A glutamate near the C-terminus, set in a helix among leucines and an isoleucine, was the most distinctive residue of the site. The target was an anti-anti-sigma factor from Pseudomonadaceae, and the binder an antibody Fv. All structures and substitution effects came from computational prediction, not measurement.

Target sequence: MMAASIREGRPGELLLEGVLDHACGSALRARGHELIAGSQASTLLVDCSAVQRSTSVGLSLLLCFLRDAKAAGKSLRVRALSDELRQLAGVSGLSEILELD

Starting Fv: VH: EVQLVQSGAEVKKPGESLKISCKGSGYSITEHNVGWVRQMPGKGLEWMGYINARFDFERYSEKFKVQVTISADKSISTAYLQWSSLKASDTAMYYCARINNGKIPPRTLDVWGQGTLVTVSS VL: DIVMTQTPLSLSVTPGQPASISCRSSQSLVNYRGINTLHWYLQKPGQSPQLLIYEASNRASGVPDRFSGSGSGTDFTLKISRVEAEDVGVYYCMQSLKRLKTFGQGTKVEIK

Structure prediction before any mutation:
């Protein structure tokens, strides 16, 4: 089982990976906040291509990151969200907020 | 029966504050987003913005983002549109509408409130 | 913002005759699933708007089959095969592709 993590690869590109569930949610939130606030880039991208599985925790994390970026005067976008998460975002009314098209 | 019931018509003076309401009946506003639409007298429909009451996350069109505040109280299934200082140019009909999160019909305004007429004159 | 342009802005129709309304968007309204995210609303006099057509061509519940929608990408058409007195009002197209929705200017349909 791949451990969930978030890290900044290239400047402004945050790589989210692993299984996103209640067990890792608060640690990922805290780490993502640090990366967003500390990044040298003002335009951020969260890449989800390495996310294997996620509960609704994944969407909650992305919303927290979006708020963190806004509070830091930065913009944030999401890339490579799985079809399953896109469907979950849809039924939760989050597709438009996350700019998933 | 699913309905959106809006607060009654308002007659205000410039500089006054106002908060109008939109109550979901027959469903909880945490199930679907709530949007606000302005219609100035004799004019077309203008999208103002919306709120996701479940996550308390709102978005505004650029024209309105400093002019109004969109909020919700999910404990009473009610969304709000408010002004801190009304202008005569705010005279309009204001509709709330449910943005359907479901598959059919997705992301449409499938339920509309009856409208709240706001008149701002000195 | 995606600009939505309707033509004509006003239409006067003899009862029983067809009507056609055009809506053009400043960019394609096709989403990642290949769906046209264009919708039509009717606002009858003194009433709130109501959903008429969704996703370019699907009639909403209770909408008569004399209403049809067509088009793809940037060009869309609403047709009324035989206009009746109850069809008077203002017709709006709306896009739901982007984060924020935008309406066309509206097309007022009147009986001649």
């Amino acid at each position: 089982m791949m451990a969930a993590s978030i890290r900044e690869g290239r400047p402004g590109e945050l790589l989210l990976e692993g299984v996103l569930d209640h067990a890792c949610g608060s640690a990922l939130r805290a780490r993502g906040h640090e990366l967003i606030a500390g990044s040298q880039a003002s335009t951020l991208l969260v890449d989800c291509s390495a996310v294997q599985r996620s509960t609704s925790v994944g969407l909650s994390l992305l919303l927290c990151f979006l708020r963190d970026a806004k509070a830091a005067g930065k913009s944030l976008r999401v890339r490579a969200l799985s079809d399953e998460l896109r469907q979950l975002a849809g039924v939760s009314g989050l597709s438009e907020i996350l700019e998933l098209d | 029966e699913v309905q959106l019931v809006q607060s009654g018509a308002e007659v205000k003076k410039p500089g006054e504050s106002l908060k109008i309401s939109c109550k979901g009946s027959g469903y909880s506003i945490t199930e679907h987003n709530v949007g606000w639409v302005r219609q100035m007298p004799g004019k077309g429909l203008e999208w103002m913005g919306y709120i996701n009451a479940r996550f308390d996350f709102e978005r505004y069109s650029e024209k309105f983002k400093v002019q109004v505040t969109i909020s919700a109280d999910k404990s009473i299934s009610t969304a709000y549109l408010q002004w801190s200082s009304l202008k005569a140019s705010d005279t309009a009909m204001y509709y709330c509408a449910r943005i359907n999160n479901g598959k059919i019909p997705p992301r449409t305004l499938d339920v509309w409130g009856q409208g709240t007429l706001v008149t701002v004159s000195s | 913002d995606i600009v939505m342009t309707q033509t004509p802005l006003s239409l006067s129709v003899t009862p029983g005759q067809p009507a056609s309304i055009s809506c053009r968007s400043s960019q394609s309204l096709v989403n990642y699933r290949g769906i046209n995210t264009l919708h039509w609303y009717l606002q009858k006099p003194g009433q709130s708007p109501q959903l008429l057509i969704y996703e370019a061509s699907n009639r909403a519940s209770g909408v008569p089959d004399r209403f049809s929608g067509s088009g793809s990408g940037t060009d869309f058409t609403l047709k009324i095969s035989r206009v009746e007195a109850e069809d008077v009002g203002v017709y709006y197209c709306m896009q739901s592709l982007k984060r924020l929705k935008t309406f066309g200017q509206g097309t007022k349909v009147e009986i001649k």

HC and LC mark the binder's heavy and light chains, each numbered sequentially; unprefixed residues are the target's. Each step was built on the baseline, the best design so far.

Step 1 was HC Asp56→Gly, in CDR-H2. The starting Fv could not be placed reliably, so the aspartate's contacts were unknown. Versus the baseline, the variant was predicted to be the weaker binder. Its placement was also uncertain and offered no explanation.

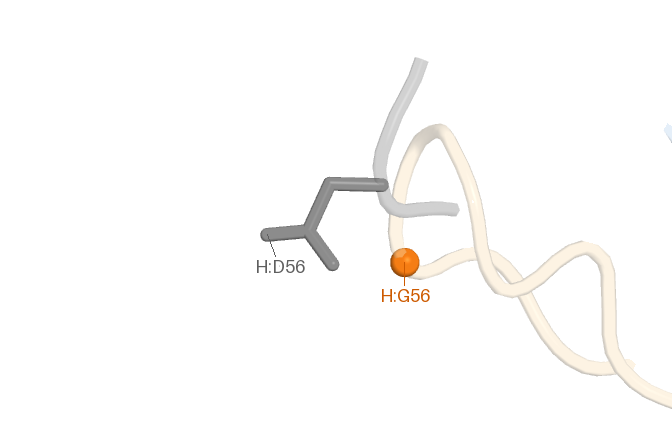
HC Asp56→Gly, old side chain gray and new orange, with no target residue (blue in other close-ups) near enough to draw. Only one of the repeated predictions is pictured each time, with dashes for its possible hydrogen bonds; the text counts only contacts that most of the models share.

Step 2, LC Tyr32→Trp, enlarged a CDR-L1 aromatic with no assignable partners. Under this substitution, computed binding was worse. No dependable complex emerged to show why.

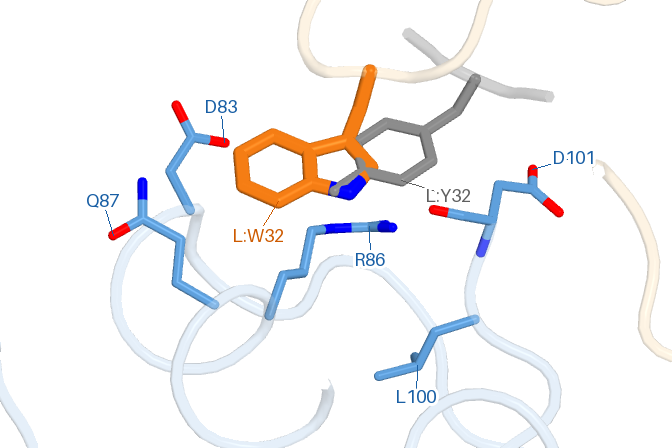
LC Tyr32→Trp near Asp83, Arg86, Leu100 and Asp101.

Step 3, HC Phe57→Trp + LC Arg99→Leu, altered CDR-H2 and CDR-L3 residues whose contacts were likewise unknown. The modelled binder engaged the target less tightly than the baseline did. The geometry stayed unresolved, and the starting Fv was retained.

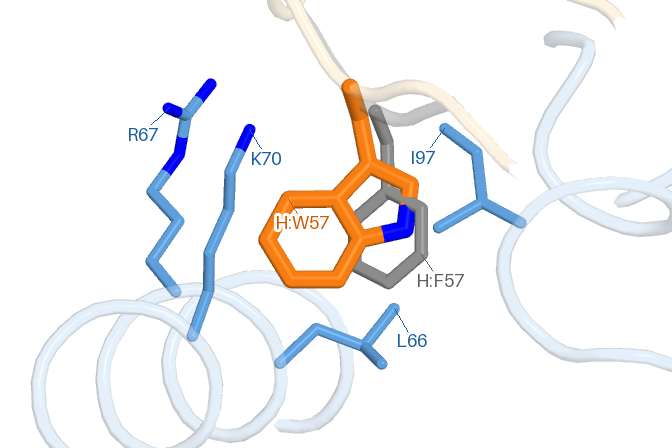
HC Phe57→Trp near Leu66, Arg67, Lys70 and Ile97, with the old binder overlaid on the new pose.

Step 4, HC Asn33→Ser + HC Arg59→Ile, shortened a CDR-H1 side chain and removed a CDR-H2 charge, neither with known partners. The pair was predicted to bind far better and became the baseline. HC Ser33 hydrogen-bonded to Glu96, while HC Ile59 made no consistent contact. Relief of crowding or charge repulsion may have let the Fv settle, but neither substitution was tested alone.

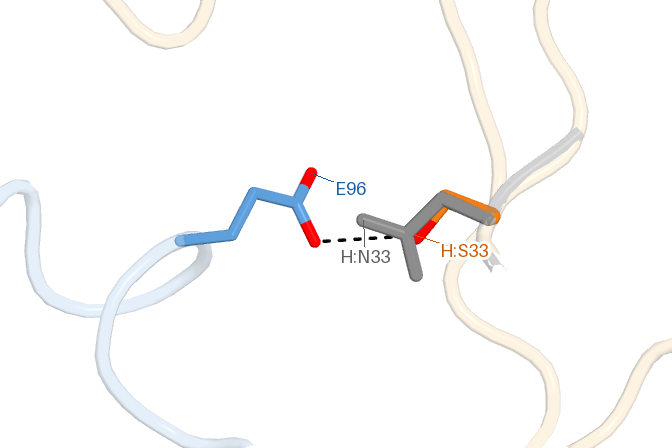
HC Asn33→Ser beside Glu96, with the old binder overlaid on the new pose.

Step 5, LC Thr37→Arg, replaced a CDR-L1 threonine that had no lasting hold on the target. According to the structural model, it increased binding, and it was kept. The arginine formed a salt bridge with the terminal Asp101; LC Lys101 gained one with Glu96, which lost its bond to HC Ser33. A long, positive side chain probably suited this acidic tail.

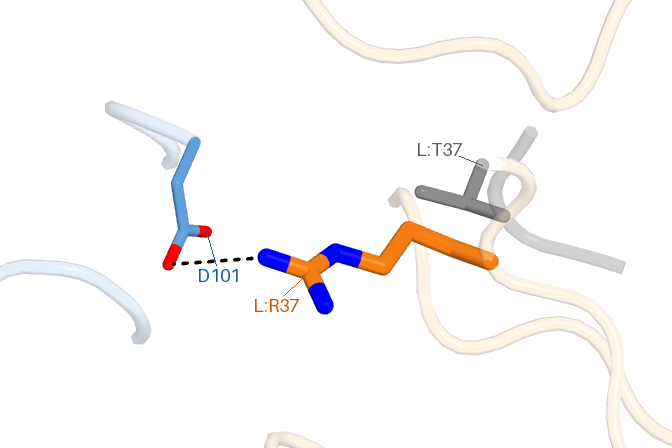
LC Thr37→Arg beside Asp101.

Step 6 was HC Arg54→Ile + HC Arg107→Gln. The former arginine had hydrogen-bonded to the Ser92 backbone; the latter, in CDR-H3, had rested against Glu96 and paired with Asp101. Relative to the baseline, predicted binding deteriorated sharply. The isoleucine found no partner, and the glutamine only grazed Glu96. Losing positive charge beside the acidic tail was a plausible cause, though not an isolated one.

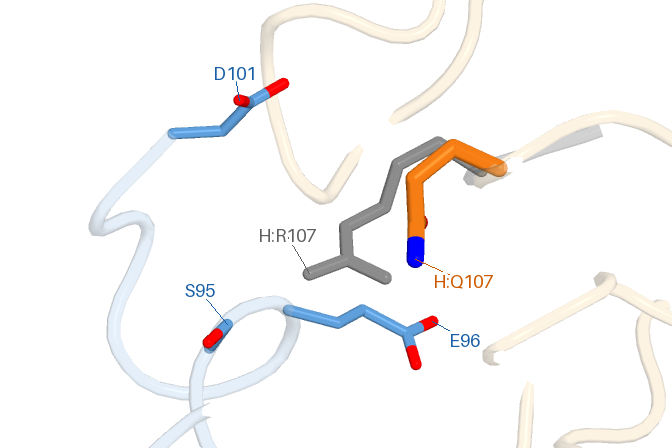
HC Arg107→Gln near Ser95, Glu96 and Asp101.

Step 7 was HC Tyr50→Asn + LC Arg99→Lys. The CDR-H2 tyrosine had lain against Glu96 and hydrogen-bonded to it. The arginine had touched Leu66, bonded to the Leu76 and Ile97 backbones and formed a salt bridge with Glu99. The variant was computed to be the weaker binder. The asparagine lost contact, and the lysine merely leaned on Glu96 and Glu99. Both replacements apparently lacked the reach or geometry for the original bonds.

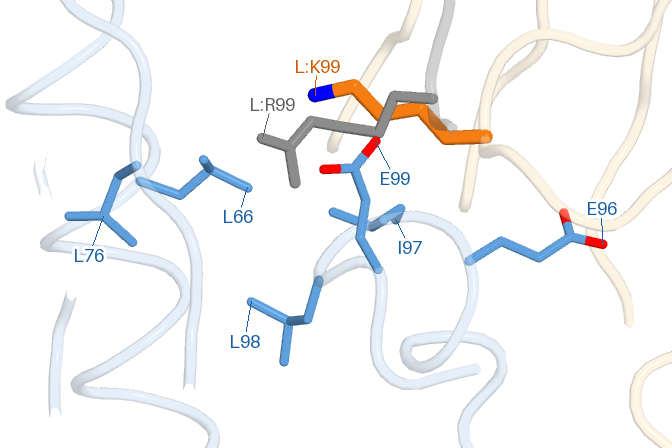
LC Arg99→Lys near Leu76, Glu96, Ile97 and Glu99.

Step 8, HC Asn101→Gln + LC Lys101→Trp, changed a CDR-H3 residue that brushed Gly93 and Glu96, and the CDR-L3 lysine paired with Glu96. Under these substitutions, modelled binding was worse. The glutamine hydrogen-bonded to Glu96, but the tryptophan made no stable contact. Trading a complementary charge for bulk may have outweighed the new bond.

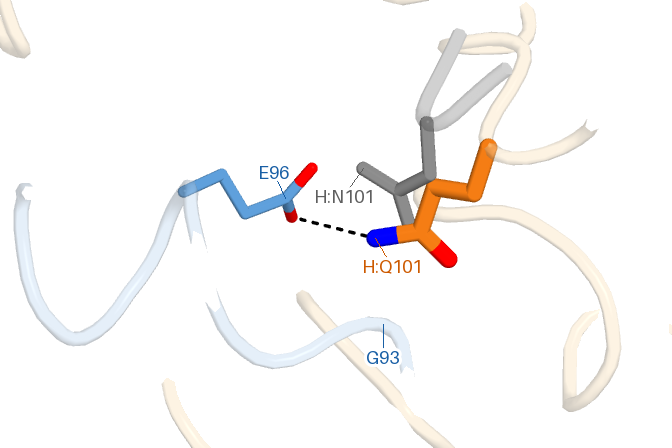
HC Asn101→Gln beside Gly93 and Glu96.

Step 9, HC Asn52→Phe + HC Arg54→Asn, replaced CDR-H2 residues that had contacted Ile97 and the Ser92 backbone, respectively. This binder was predicted to engage the target far less tightly than the baseline. The phenylalanine lay against Gly93 and Ile97, the Ser92 bond vanished, and HC Phe55 came away from Ile97. The added ring may have displaced its neighbour.

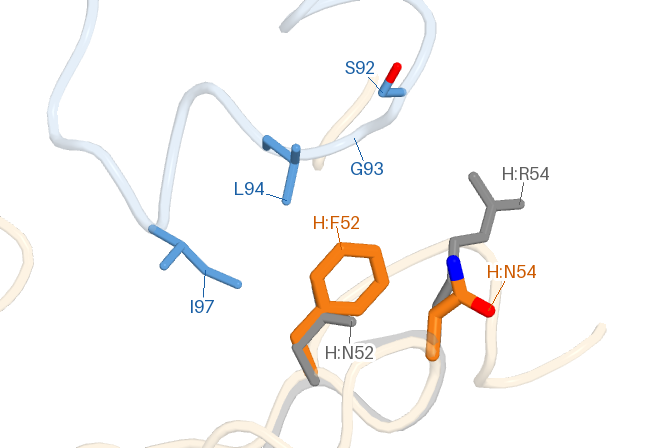
HC Asn52→Phe + HC Arg54→Asn near Ser92, Gly93, Leu94 and Ile97.

Step 10 was HC Phe57→Leu + HC Ile59→Phe. The old phenylalanine had covered Leu66 and Ile97, while the isoleucine had scarcely reached Lys70. The pair bound better in the prediction and was carried forward. HC Phe59 took over Leu66 and Ile97, and HC Leu57 fitted against Leu66, Arg67 and Lys70. Moving the ring probably spread nonpolar contact more fully across these helices.

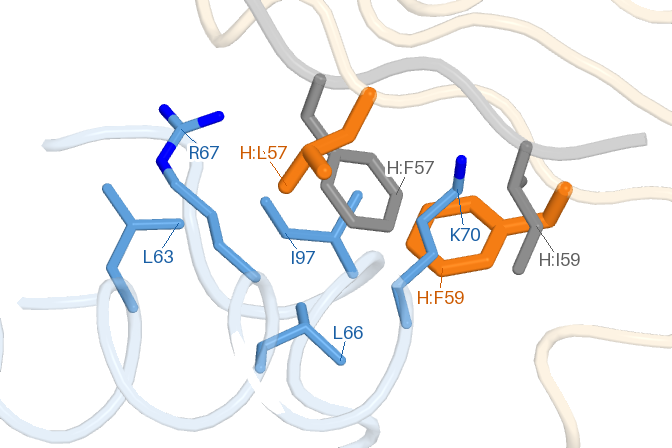
HC Phe57→Leu + HC Ile59→Phe near Leu66, Arg67, Lys70 and Ile97.

Step 11, HC Leu57→Phe + LC Arg99→Ala, replaced that leucine and the arginine holding Leu76, Ile97 and Glu99. According to the model, binding decreased. The phenylalanine added Leu63 and Ile97 contacts, but HC Phe59 left Leu66 and the alanine touched only Glu96. Competition between the rings, the missing arginine bonds, or both could have been responsible.

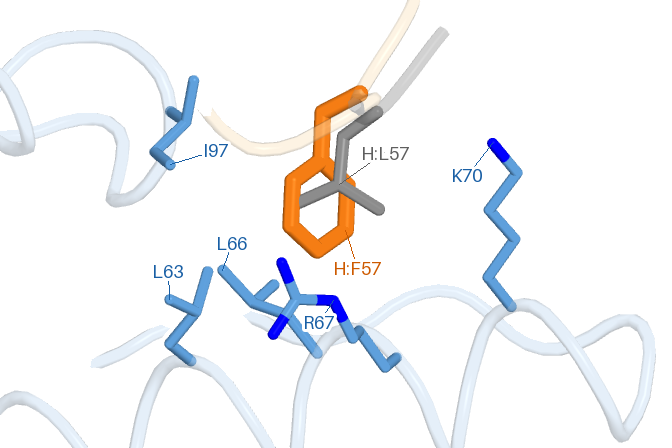
HC Leu57→Phe near Leu63, Leu66, Arg67, Lys70 and Ile97.

Step 12, HC Phe59→Arg + LC Arg99→Gly, removed the ring on Leu66 and Ile97 along with the same arginine. Predicted binding persisted about unchanged, and the baseline stood. The glycine hardly made contact, but HC Arg59 bonded to the Ile97 backbone and paired with Glu99. An arginine from one chain seemed to stand in for that of the other.

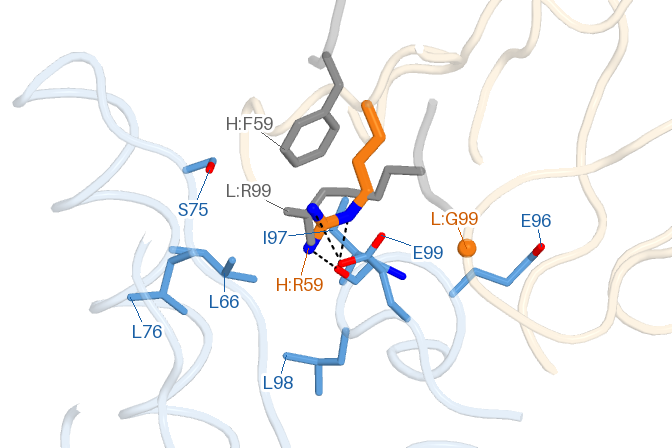
HC Phe59→Arg + LC Arg99→Gly near Leu66, Leu76, Ile97 and Glu99.

Step 13, HC Arg54→Gly, removed the side chain bonded to the Ser92 backbone. The variant was predicted to be about as good a binder as the baseline and was not adopted. The glycine had no partner, while the LC gained contacts with Glu99 and Asp101. The Ser92 bond thus looked dispensable, casting suspicion on the accompanying substitutions in steps 6 and 9.

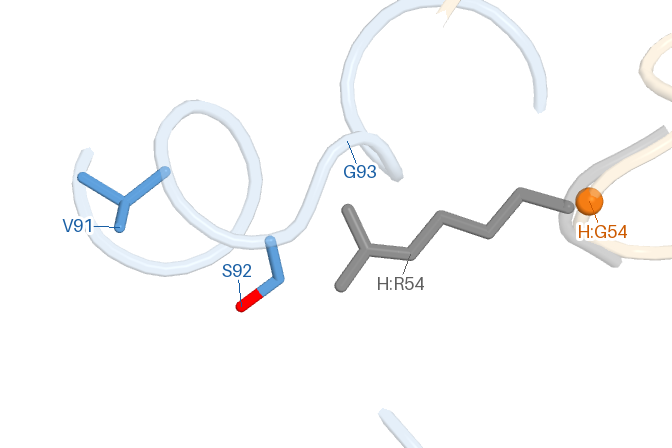
HC Arg54→Gly near Val91, Ser92 and Gly93.

Step 14 was HC Glu58→Ser + LC Arg99→Tyr. The glutamate had formed a salt bridge with Lys70, and the arginine one with Glu99. Computed binding was essentially unaffected, so the baseline remained. Both bridges disappeared, but the new residues kept their own backbone hydrogen bonds to those partners, and the tyrosine lay against Glu99. Fresh bonds from HC Ser33 and HC Asn52 to Glu96 may have helped offset the losses.

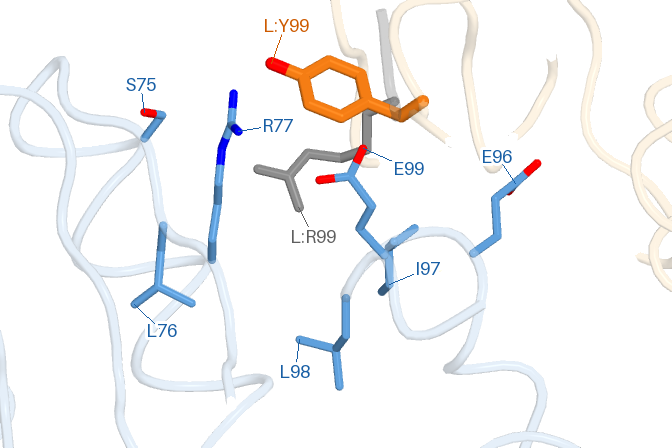
LC Arg99→Tyr near Leu76, Ile97 and Glu99.

Step 15 was LC Arg37→Glu + LC Leu97→Tyr. In this baseline the arginine bonded to the backbone of Asp101, a residue the CDR-L3 leucine only skimmed. The modelled binder engaged the target far less tightly. The glutamate made no lasting contact, and the tyrosine just brushed Leu100 and Asp101. Repulsion from the acidic tail seemed likely, since steps 13 and 14 had lost that backbone bond without evident cost.

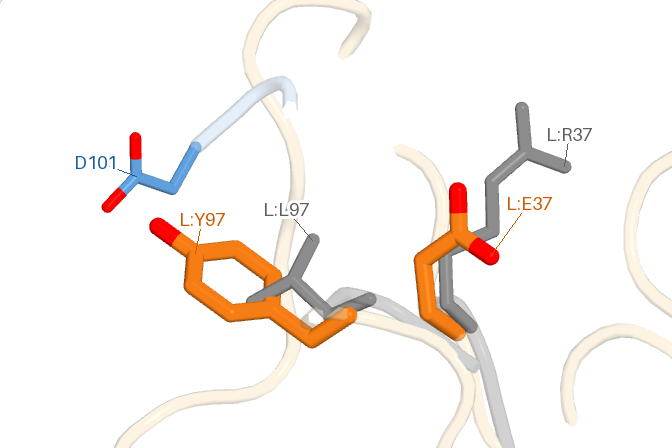
LC Arg37→Glu + LC Leu97→Tyr beside Asp101, with the old binder overlaid on the new pose.

Step 16, HC Ser33→His + HC Leu57→Tyr, enlarged a serine at the edge of Glu96 and the leucine on Leu66, Arg67 and Lys70. Relative to the baseline, the pair was expected to bind worse. The histidine pressed on Glu96 and the tyrosine added a bond to the Leu66 backbone, but HC Tyr50 lost its Glu96 bond and HC Phe59 left Leu66. The larger side chains may have crowded their neighbours.

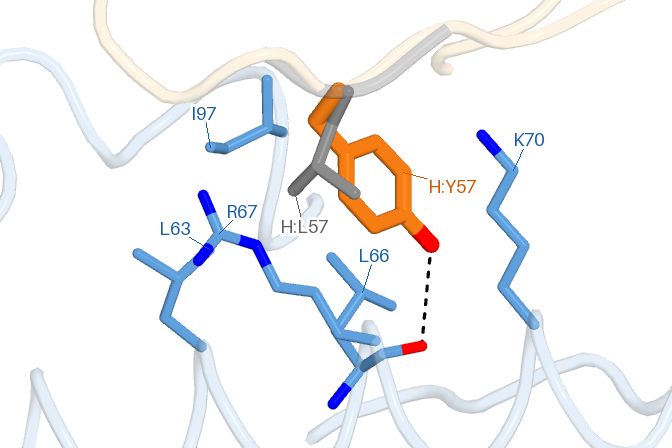
HC Leu57→Tyr near Leu63, Leu66, Arg67 and Lys70.

The best design overall came from step 10 and carried HC Asn33→Ser + HC Phe57→Leu + HC Arg59→Phe + LC Thr37→Arg. It had a confidently modelled interface and was predicted to bind far better than the start.

Final Fv: VH: EVQLVQSGAEVKKPGESLKISCKGSGYSITEHSVGWVRQMPGKGLEWMGYINARFDLEFYSEKFKVQVTISADKSISTAYLQWSSLKASDTAMYYCARINNGKIPPRTLDVWGQGTLVTVSS VL: DIVMTQTPLSLSVTPGQPASISCRSSQSLVNYRGINRLHWYLQKPGQSPQLLIYEASNRASGVPDRFSGSGSGTDFTLKISRVEAEDVGVYYCMQSLKRLKTFGQGTKVEIK

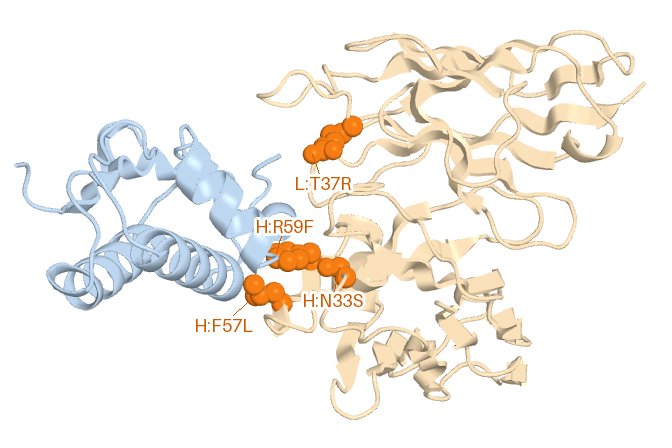
The final complex, target pale blue and binder pale orange, with side chains that differ from the start as orange spheres.

The predictions favoured a binder that covered the target's nonpolar helical surface and met its acidic tail with positive charge. On the helices, HC Phe55, Leu57 and Phe59 of the binder together covered target Leu63, Leu66, Leu94 and Ile97, and leucine at HC 57 beside a ring at HC 59 was a favoured pairing. Around Glu96 and Asp101, the preferred partners were the hydrogen-bonding HC Tyr50 and the basic HC Arg107, LC Lys101 and LC Arg37, though only the last was tested alone. LC Arg99 held Ile97 and Glu99 but was replaceable in some combinations, and HC Arg54 appeared optional.

The predictions disfavoured removing or reversing positive charge near Glu96 and Asp101, as well as glycine at HC 56 or tryptophan at LC 32 in the starting Fv. Larger rings at HC 33, 52 and 57 also fared poorly, although that evidence came only from paired substitutions.